The target, an Acinetobacter antirepressor protein C-terminal domain-containing protein: MSNLITEHINPLSNQEKSSPDFSLSMSAKLLKLSPKVFIELLYRNKFIFKRSKQTAWESYQNIVDREILCHRVINIKHSTGIVVPHLQVRVTLKGLTYFKNRFCS

The starting design, a 69-residue minibinder: QSVREEMERIARAYENGELGQEEALDALIRFMDSLSPSEREELKRAIEEWLRVNGPNPVLATFYRIWFN

Modelled complex:
């Protein structure tokens, strides 16, 4: 079942409003850090958490509010054929710059 | 072959949909790792020129901001 998005007719295009985001793995590569080190830095500094050891990393809400991290819904296809939505934490372009300055300068 | 030509190839491959965003960024990272310091400066200047002449490319802009600025 697809999400219904309320469509707005916008007379002006806002093409440059969208900004890229990046997986934790690609973000680590861009910062010249191993993914393990990057995740450790984010966890110890209260940017990300897990709800349990078996779940995916999530961002604290105050970090989302600061636009440093965000989430994307991804669909995972199980071997049974069932597609299940999962949240995936992402690093915004603002977040990359912030982490570069904080951890890599 | 040249630093500018390889950077342009990657930028165009992204724009044409041949590479995704993370694939193109990974290609740039690997390319930069193969370069001498003088070639890295050449890459920096080539990206600056590309963006000035051709306008926004999110792969080049992200790479430039993080690795050169």
């Amino acid at each position: 079942m697809s999400n219904l998005i309320t469509e707005h007719i916008n007379p002006l295009s806002n093409q440059e409003k969208s900004s890229p985001d990046f997986s934790l793995s690609m973000s680590a590569k861009l910062l010249k850090l191993s993914p393990k080190v990057f995740i450790e830095l984010l966890y110890r500094n209260k940017f990300i958490f897990k709800r349990s050891k078996q779940t995916a990393w999530e961002s604290y809400q105050n970090i989302v509010d600061r636009e440093i991290l965000c989430h994307r819904v991804i669909n995972i296809k199980h071997s049974t054929g069932i597609v299940v939505p999962h949240l995936q934490v992402r690093v915004t372009l603002k977040g990359l710059t912030y982490f570069k300055n904080r951890f890599c300068s | 072959q040249s630093v500018r030509e390889e950077m342009e190839r990657i930028a165009r491959a992204y724009e044409n949909g041949e590479l995704g965003q993370e694939e193109a960024l990974d290609a740039l990272i690997r390319f930069m790792d193969s370069l001498s310091p003088s070639e890295r400066e050449e890459l920096k200047r080539a990206i600056e020129e590309w963006l000035r002449v051709n306008g926004p490319n999110p792969v080049l802009a992200t790479f430039y901001r993080i690795w050169f600025n």

The site includes the target's hydrophobic F22, M26, L30, L93 and L96 and its positively charged K29, K32, R90 and K100. The binder meets it with helix 2 (Q21, E22, L25, D26, I29), helix 4 (T62, R65, I66, W67) and the terminal N69. All structures and binding changes here are computed, not measured. Each mutant is made from the incumbent, the best design so far.

Q: How does the I66V mutant stack up against the starting design on predicted binding?

A: Behind it. I66 rests against the target's L30 and L96. The shorter valine keeps L96 and a backbone hydrogen bond to target K100 but loses L30, which suggests that this position needs reach.

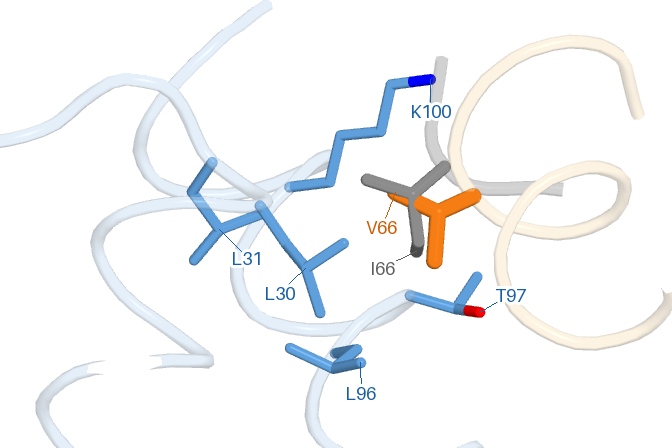
I66V, with the old side chain gray, the new one orange, and target L30, L96 and K100 blue. In every panel, a dashed line is a polar contact in that particular model; the text counts only contacts that most of the models share.

Q: If the binder carried I29Y and T62F, would its predicted binding get stronger?

A: No, it would weaken sharply. I29 lies against target K29 and L30, and T62 against target F22 and L93. Two aromatic rings may crowd these spots, but the mutant cannot be placed reliably, so its contacts are unknown.

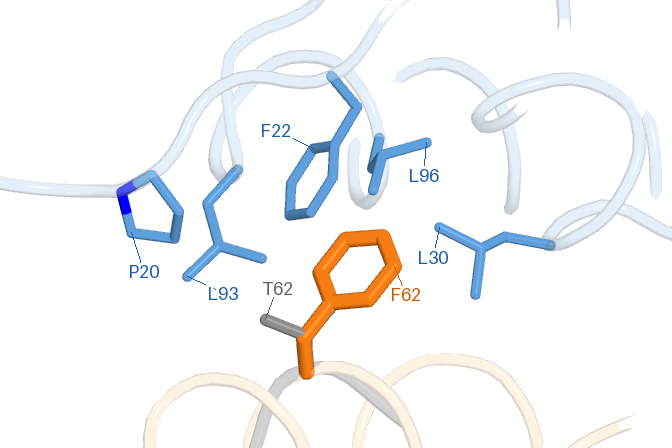
T62F overlaid on the incumbent's pose, near target F22, L30 and L93.

Q: If the incumbent acquires E22M and W67G, which way is binding expected to move?

A: Steeply downward. E22 hydrogen-bonds to target S23 and forms a salt bridge with target R90, while W67 hydrogen-bonds to the backbone of target L30 and leans on K32. No dependable pose emerges, but neither replacement can supply those polar side-chain contacts.

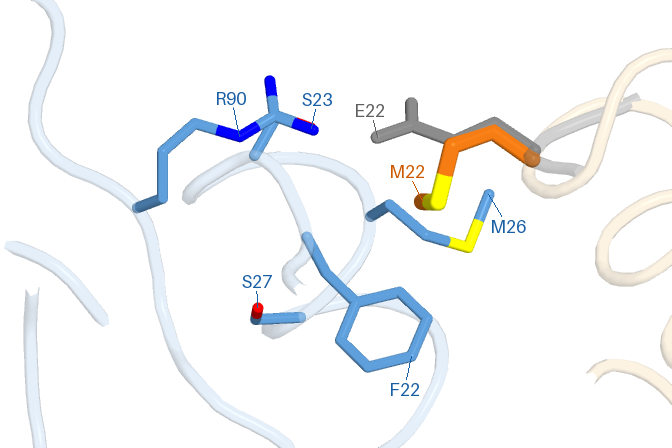
E22M overlaid on the incumbent's pose, near target S23, M26 and R90.

Q: How does the mutant with Q21R and E22T compare with the incumbent?

A: Far behind in predicted binding, with its position uncertain. Q21 touches target F22 and hydrogen-bonds to the backbone of target D21. Adding a positive charge here while removing the acidic E22 plausibly suits the target's nearby R90 poorly.

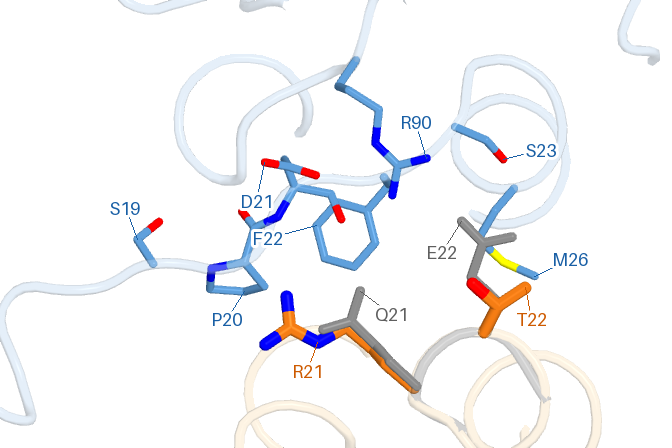
Q21R and E22T overlaid on the incumbent's pose, near target D21, F22, S23 and R90.

Q: Would I66F strengthen predicted binding?

A: Yes, and this mutant becomes the incumbent. Where isoleucine packs against target L30 and L96, phenylalanine also reaches L31, L93, T97 and K100. The larger ring apparently fills this mostly hydrophobic patch well enough to outweigh two lost contacts with target L30, from binder I29 and W67.

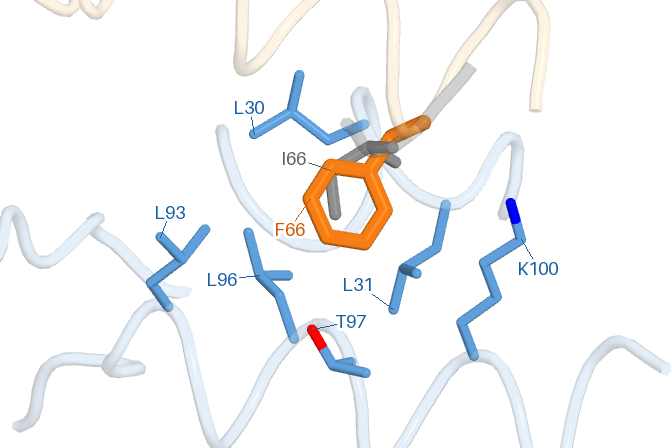
I66F with target L30, L31, L93, L96, T97 and K100.

Q: Suppose the incumbent acquires D26M and F66M. Where does modelled binding go?

A: Far downward, and the mutant has no trustworthy pose. The mutations remove both the charge that pairs with target K29 and the ring lying among target L30, L93 and L96. Either loss could be responsible.

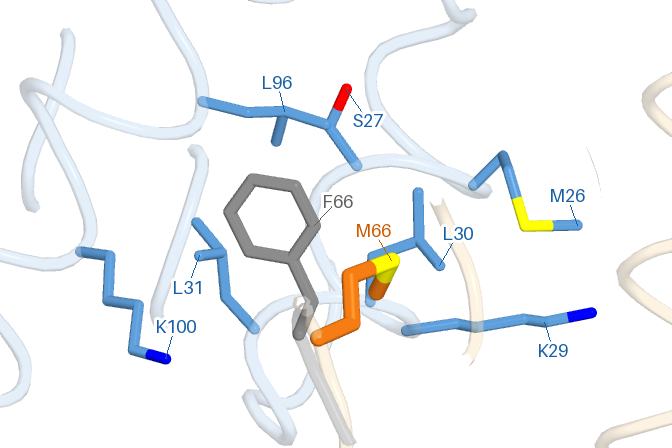
F66M overlaid on the incumbent's pose, near target L30, L31 and L96.

Q: How does the mutant with T62R and N69D stack up?

A: Far behind the incumbent in predicted binding. T62 now sits against target F22 and L30, whereas N69 only grazes target K100. A long, charged arginine among hydrophobic residues is a plausible problem, though there is no reliable pose to check.

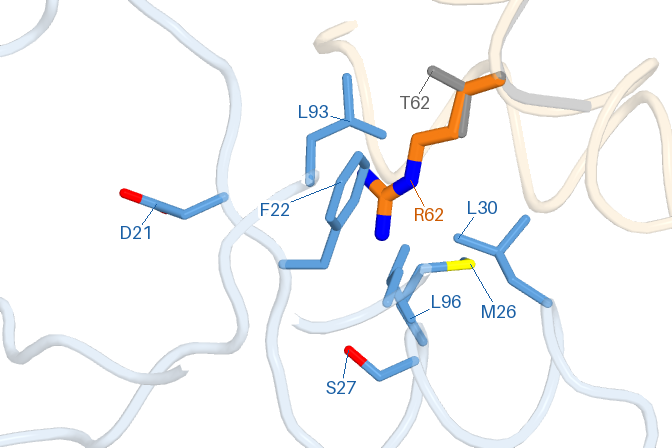
T62R overlaid on the incumbent's pose, near target F22, L30 and L93.

Q: If the binder carried Q21K and T62I, would it be expected to bind more strongly?

A: Yes, and both mutations are carried forward. K21 keeps the glutamine's contacts with target D21 and F22 and adds P20, despite lying near the like-charged target R90. I62 touches target F22 and L30 as threonine does, but without a polar hydroxyl. The gain could come from either mutation or both.

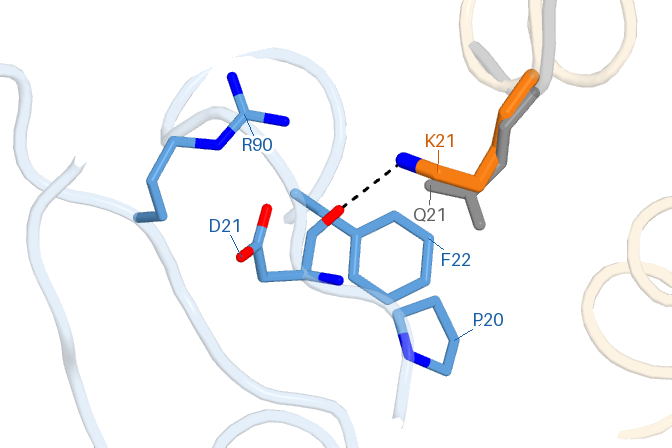
Q21K with target P20, D21, F22 and R90.

Q: In which direction would I29W move predicted binding?

A: Sharply downward. I29 rests on target K29, but tryptophan finds no lasting contact, and binder L25 loses touch with target L30. The bulky ring probably fits poorly and disturbs the packing one helical turn away.

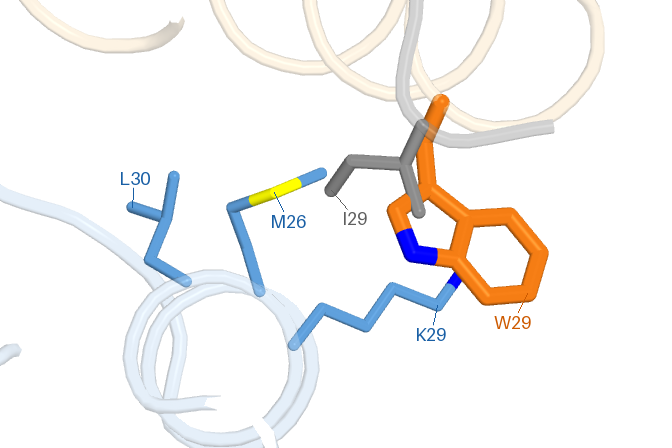
I29W with target M26, K29 and L30.

Q: How does the mutant with R65L and F66V fare against the incumbent?

A: It falls far behind in modelled binding and cannot be positioned with confidence. Leucine cannot reproduce the hydrogen bond from R65 to target T97, and valine is probably too small for the target leucines that F66 covers.

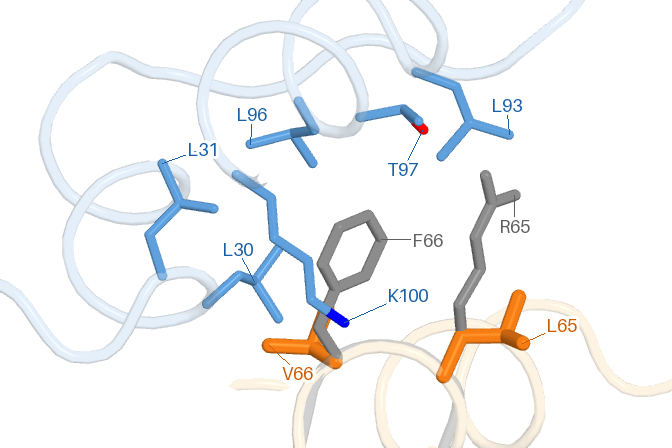
F66V and R65L overlaid on the incumbent's pose, near target L30, L93, L96 and T97.

Q: Would a binder carrying L25P be predicted to bind more tightly?

A: No, much more weakly. L25 spans target F22, M26 and L30, while proline keeps only M26. Proline also lacks the backbone NH that a helix uses for hydrogen bonding, so it may distort helix 2. A new salt bridge from binder K21 to target D21 does not compensate.

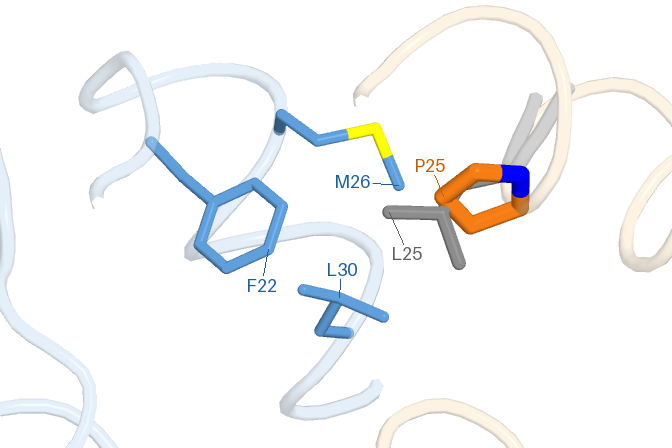
L25P with target F22, M26 and L30.

Q: If the incumbent acquires D26E and R65L, which way does predicted binding move?

A: Downward. E26 preserves the salt bridge to target K29 and adds packing against it. L65 gives up the hydrogen bond to target T97, though its backbone bonds to target K100. The lost T97 bond may be the cost, but neither mutation is tested alone.

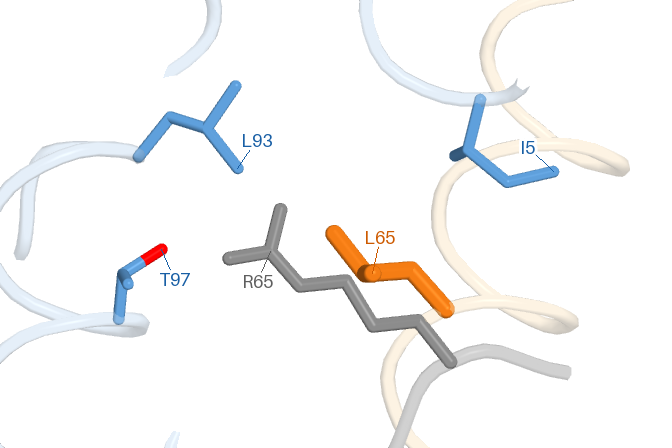
R65L with target I5, L93 and T97.

Q: How does the mutant with P58M and W67I stack up on predicted binding?

A: Ahead, and it becomes the incumbent. P58 has no consistent contact with the target, whereas M58 reaches target P20. I67 loses the tryptophan's hydrogen bond, now to the backbone of target K29, but retains the contacts with target L30 and K32. Binder I62 gains target L93, and F66 trades target L31 for T97. Broader packing along helix 4 may explain the pair's advantage.

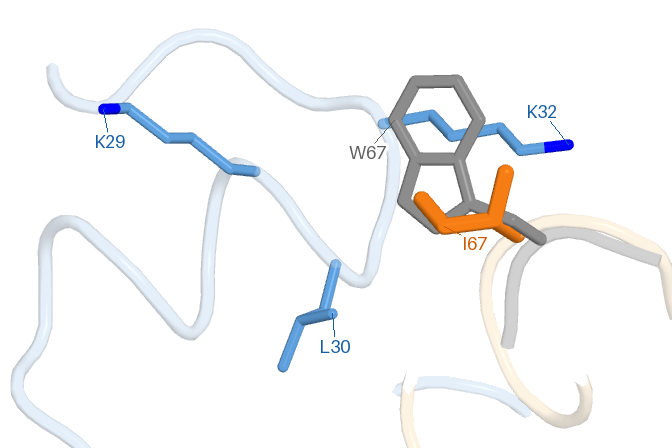
W67I with target K29, L30 and K32.

Q: With K21A and R65Y, would modelled binding get stronger?

A: No, it would weaken. K21 engages target P20, D21 and F22, while alanine merely brushes P20. Y65 lies against target K100 but lacks the arginine's hydrogen bonds to target T97 and K100. The binder also shifts, and losses on either helix could matter.

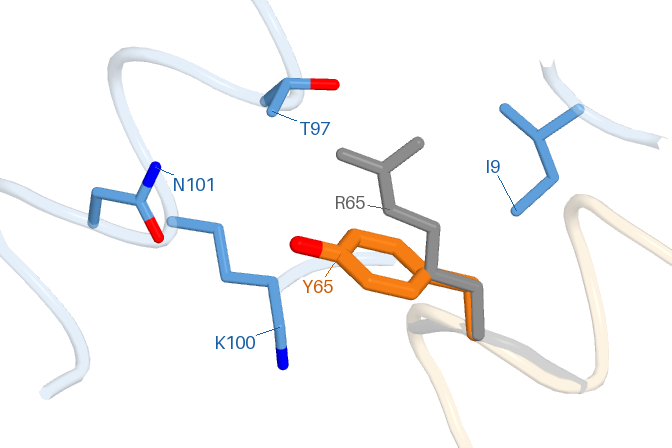
R65Y, with the old binder overlaid on the new pose, near target T97, K100 and N101.

Q: Where would I29M and F66S together take predicted binding?

A: A long way down. M29 extends the isoleucine's contact with target K29 to M26 and L30. However, the small, polar S66 keeps only target L30 from the ring's broad patch, and binder R65 loses its bond to target T97. Vacating that patch probably outweighs anything the methionine adds.

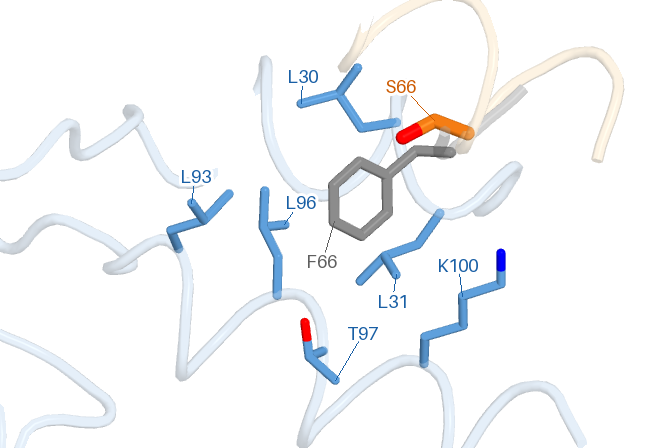
F66S with target L30, L93, L96, T97 and K100.

Q: How does the mutant with E22W and F66M measure up?

A: Far behind the incumbent in predicted binding, with no credible pose. Tryptophan cannot replace the salt bridge from E22 to target R90, and flexible methionine lacks the flat face that F66 presents to the target's leucines. Their effects cannot be separated.

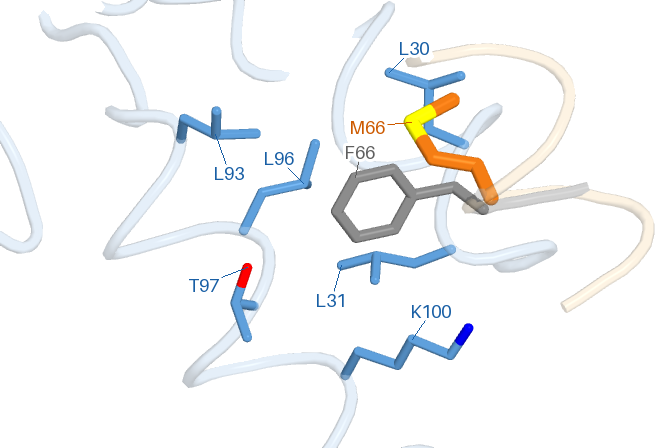
F66M overlaid on the incumbent's pose, near target L30, L93 and L96.

Q: If the binder carried F66I, would its predicted binding improve?

A: No, it would weaken greatly. Isoleucine still touches target L30 and L96 and bonds to K100 through its backbone, but misses L93 and T97. The pose shifts, and binder I62 loses target L30 and L93, suggesting that the ring also helps seat its neighbours.

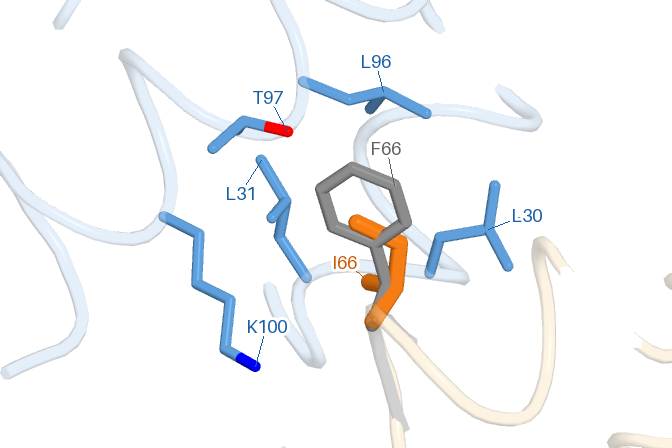
F66I, with the old binder overlaid on the new pose, near target L30, L96 and K100.

Q: If the incumbent acquires D26S, which way is binding expected to move?

A: Probably nowhere, so the incumbent stays. Serine gives up the salt bridge to target K29 and only skims target M26 and K29. That bridge seems to contribute little, perhaps because water competes for both charges.

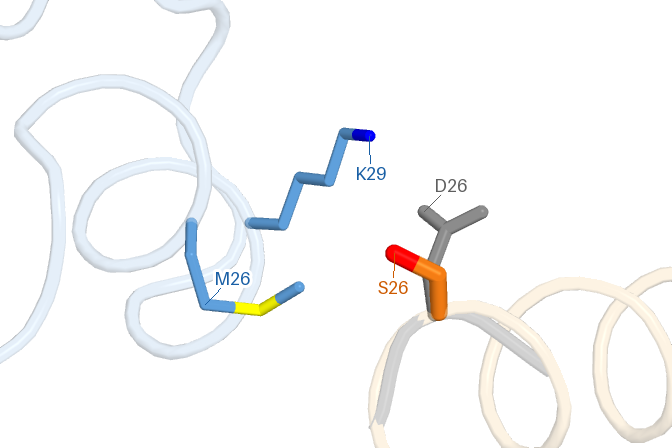
D26S, with the old binder overlaid on the new pose, near target M26 and K29.

The best design overall carries Q21K, P58M, T62I, I66F and W67I, and is predicted to bind far better than the start: QSVREEMERIARAYENGELGKEEALDALIRFMDSLSPSEREELKRAIEEWLRVNGPNMVLAIFYRFIFN

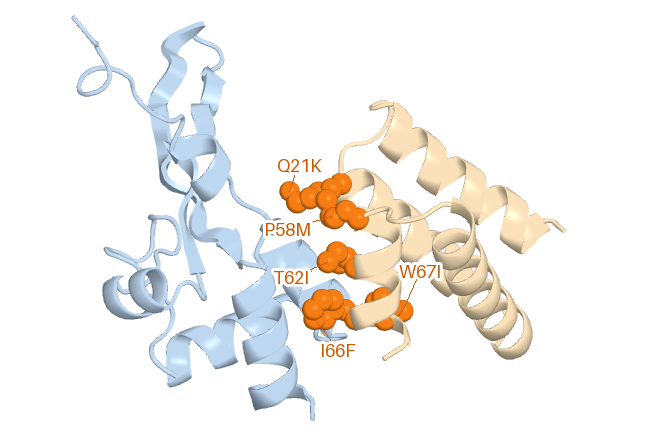
The final complex, with the target pale blue, the binder pale orange, and side chains that differ from the start as orange spheres.

The predictions favor a binder that covers the target's hydrophobic surface with closely fitting side chains. The clearest preference is phenylalanine at binder position 66, against target L30, L93 and L96. On helix 2, L25 does far better than proline, and I29 than tryptophan. K21 with I62, and M58 with I67, are favored as pairs, each extending the packing to target P20.

Among the binder's polar residues, the predictions support keeping E22 for target S23 and R90, and R65 for target T97, although both are only ever replaced alongside another mutation. The charge on D26 appears dispensable. The changes to avoid are smaller side chains at 66, proline at 25, large aromatics at 29 and, less certainly, a ring or long charged side chain at 62.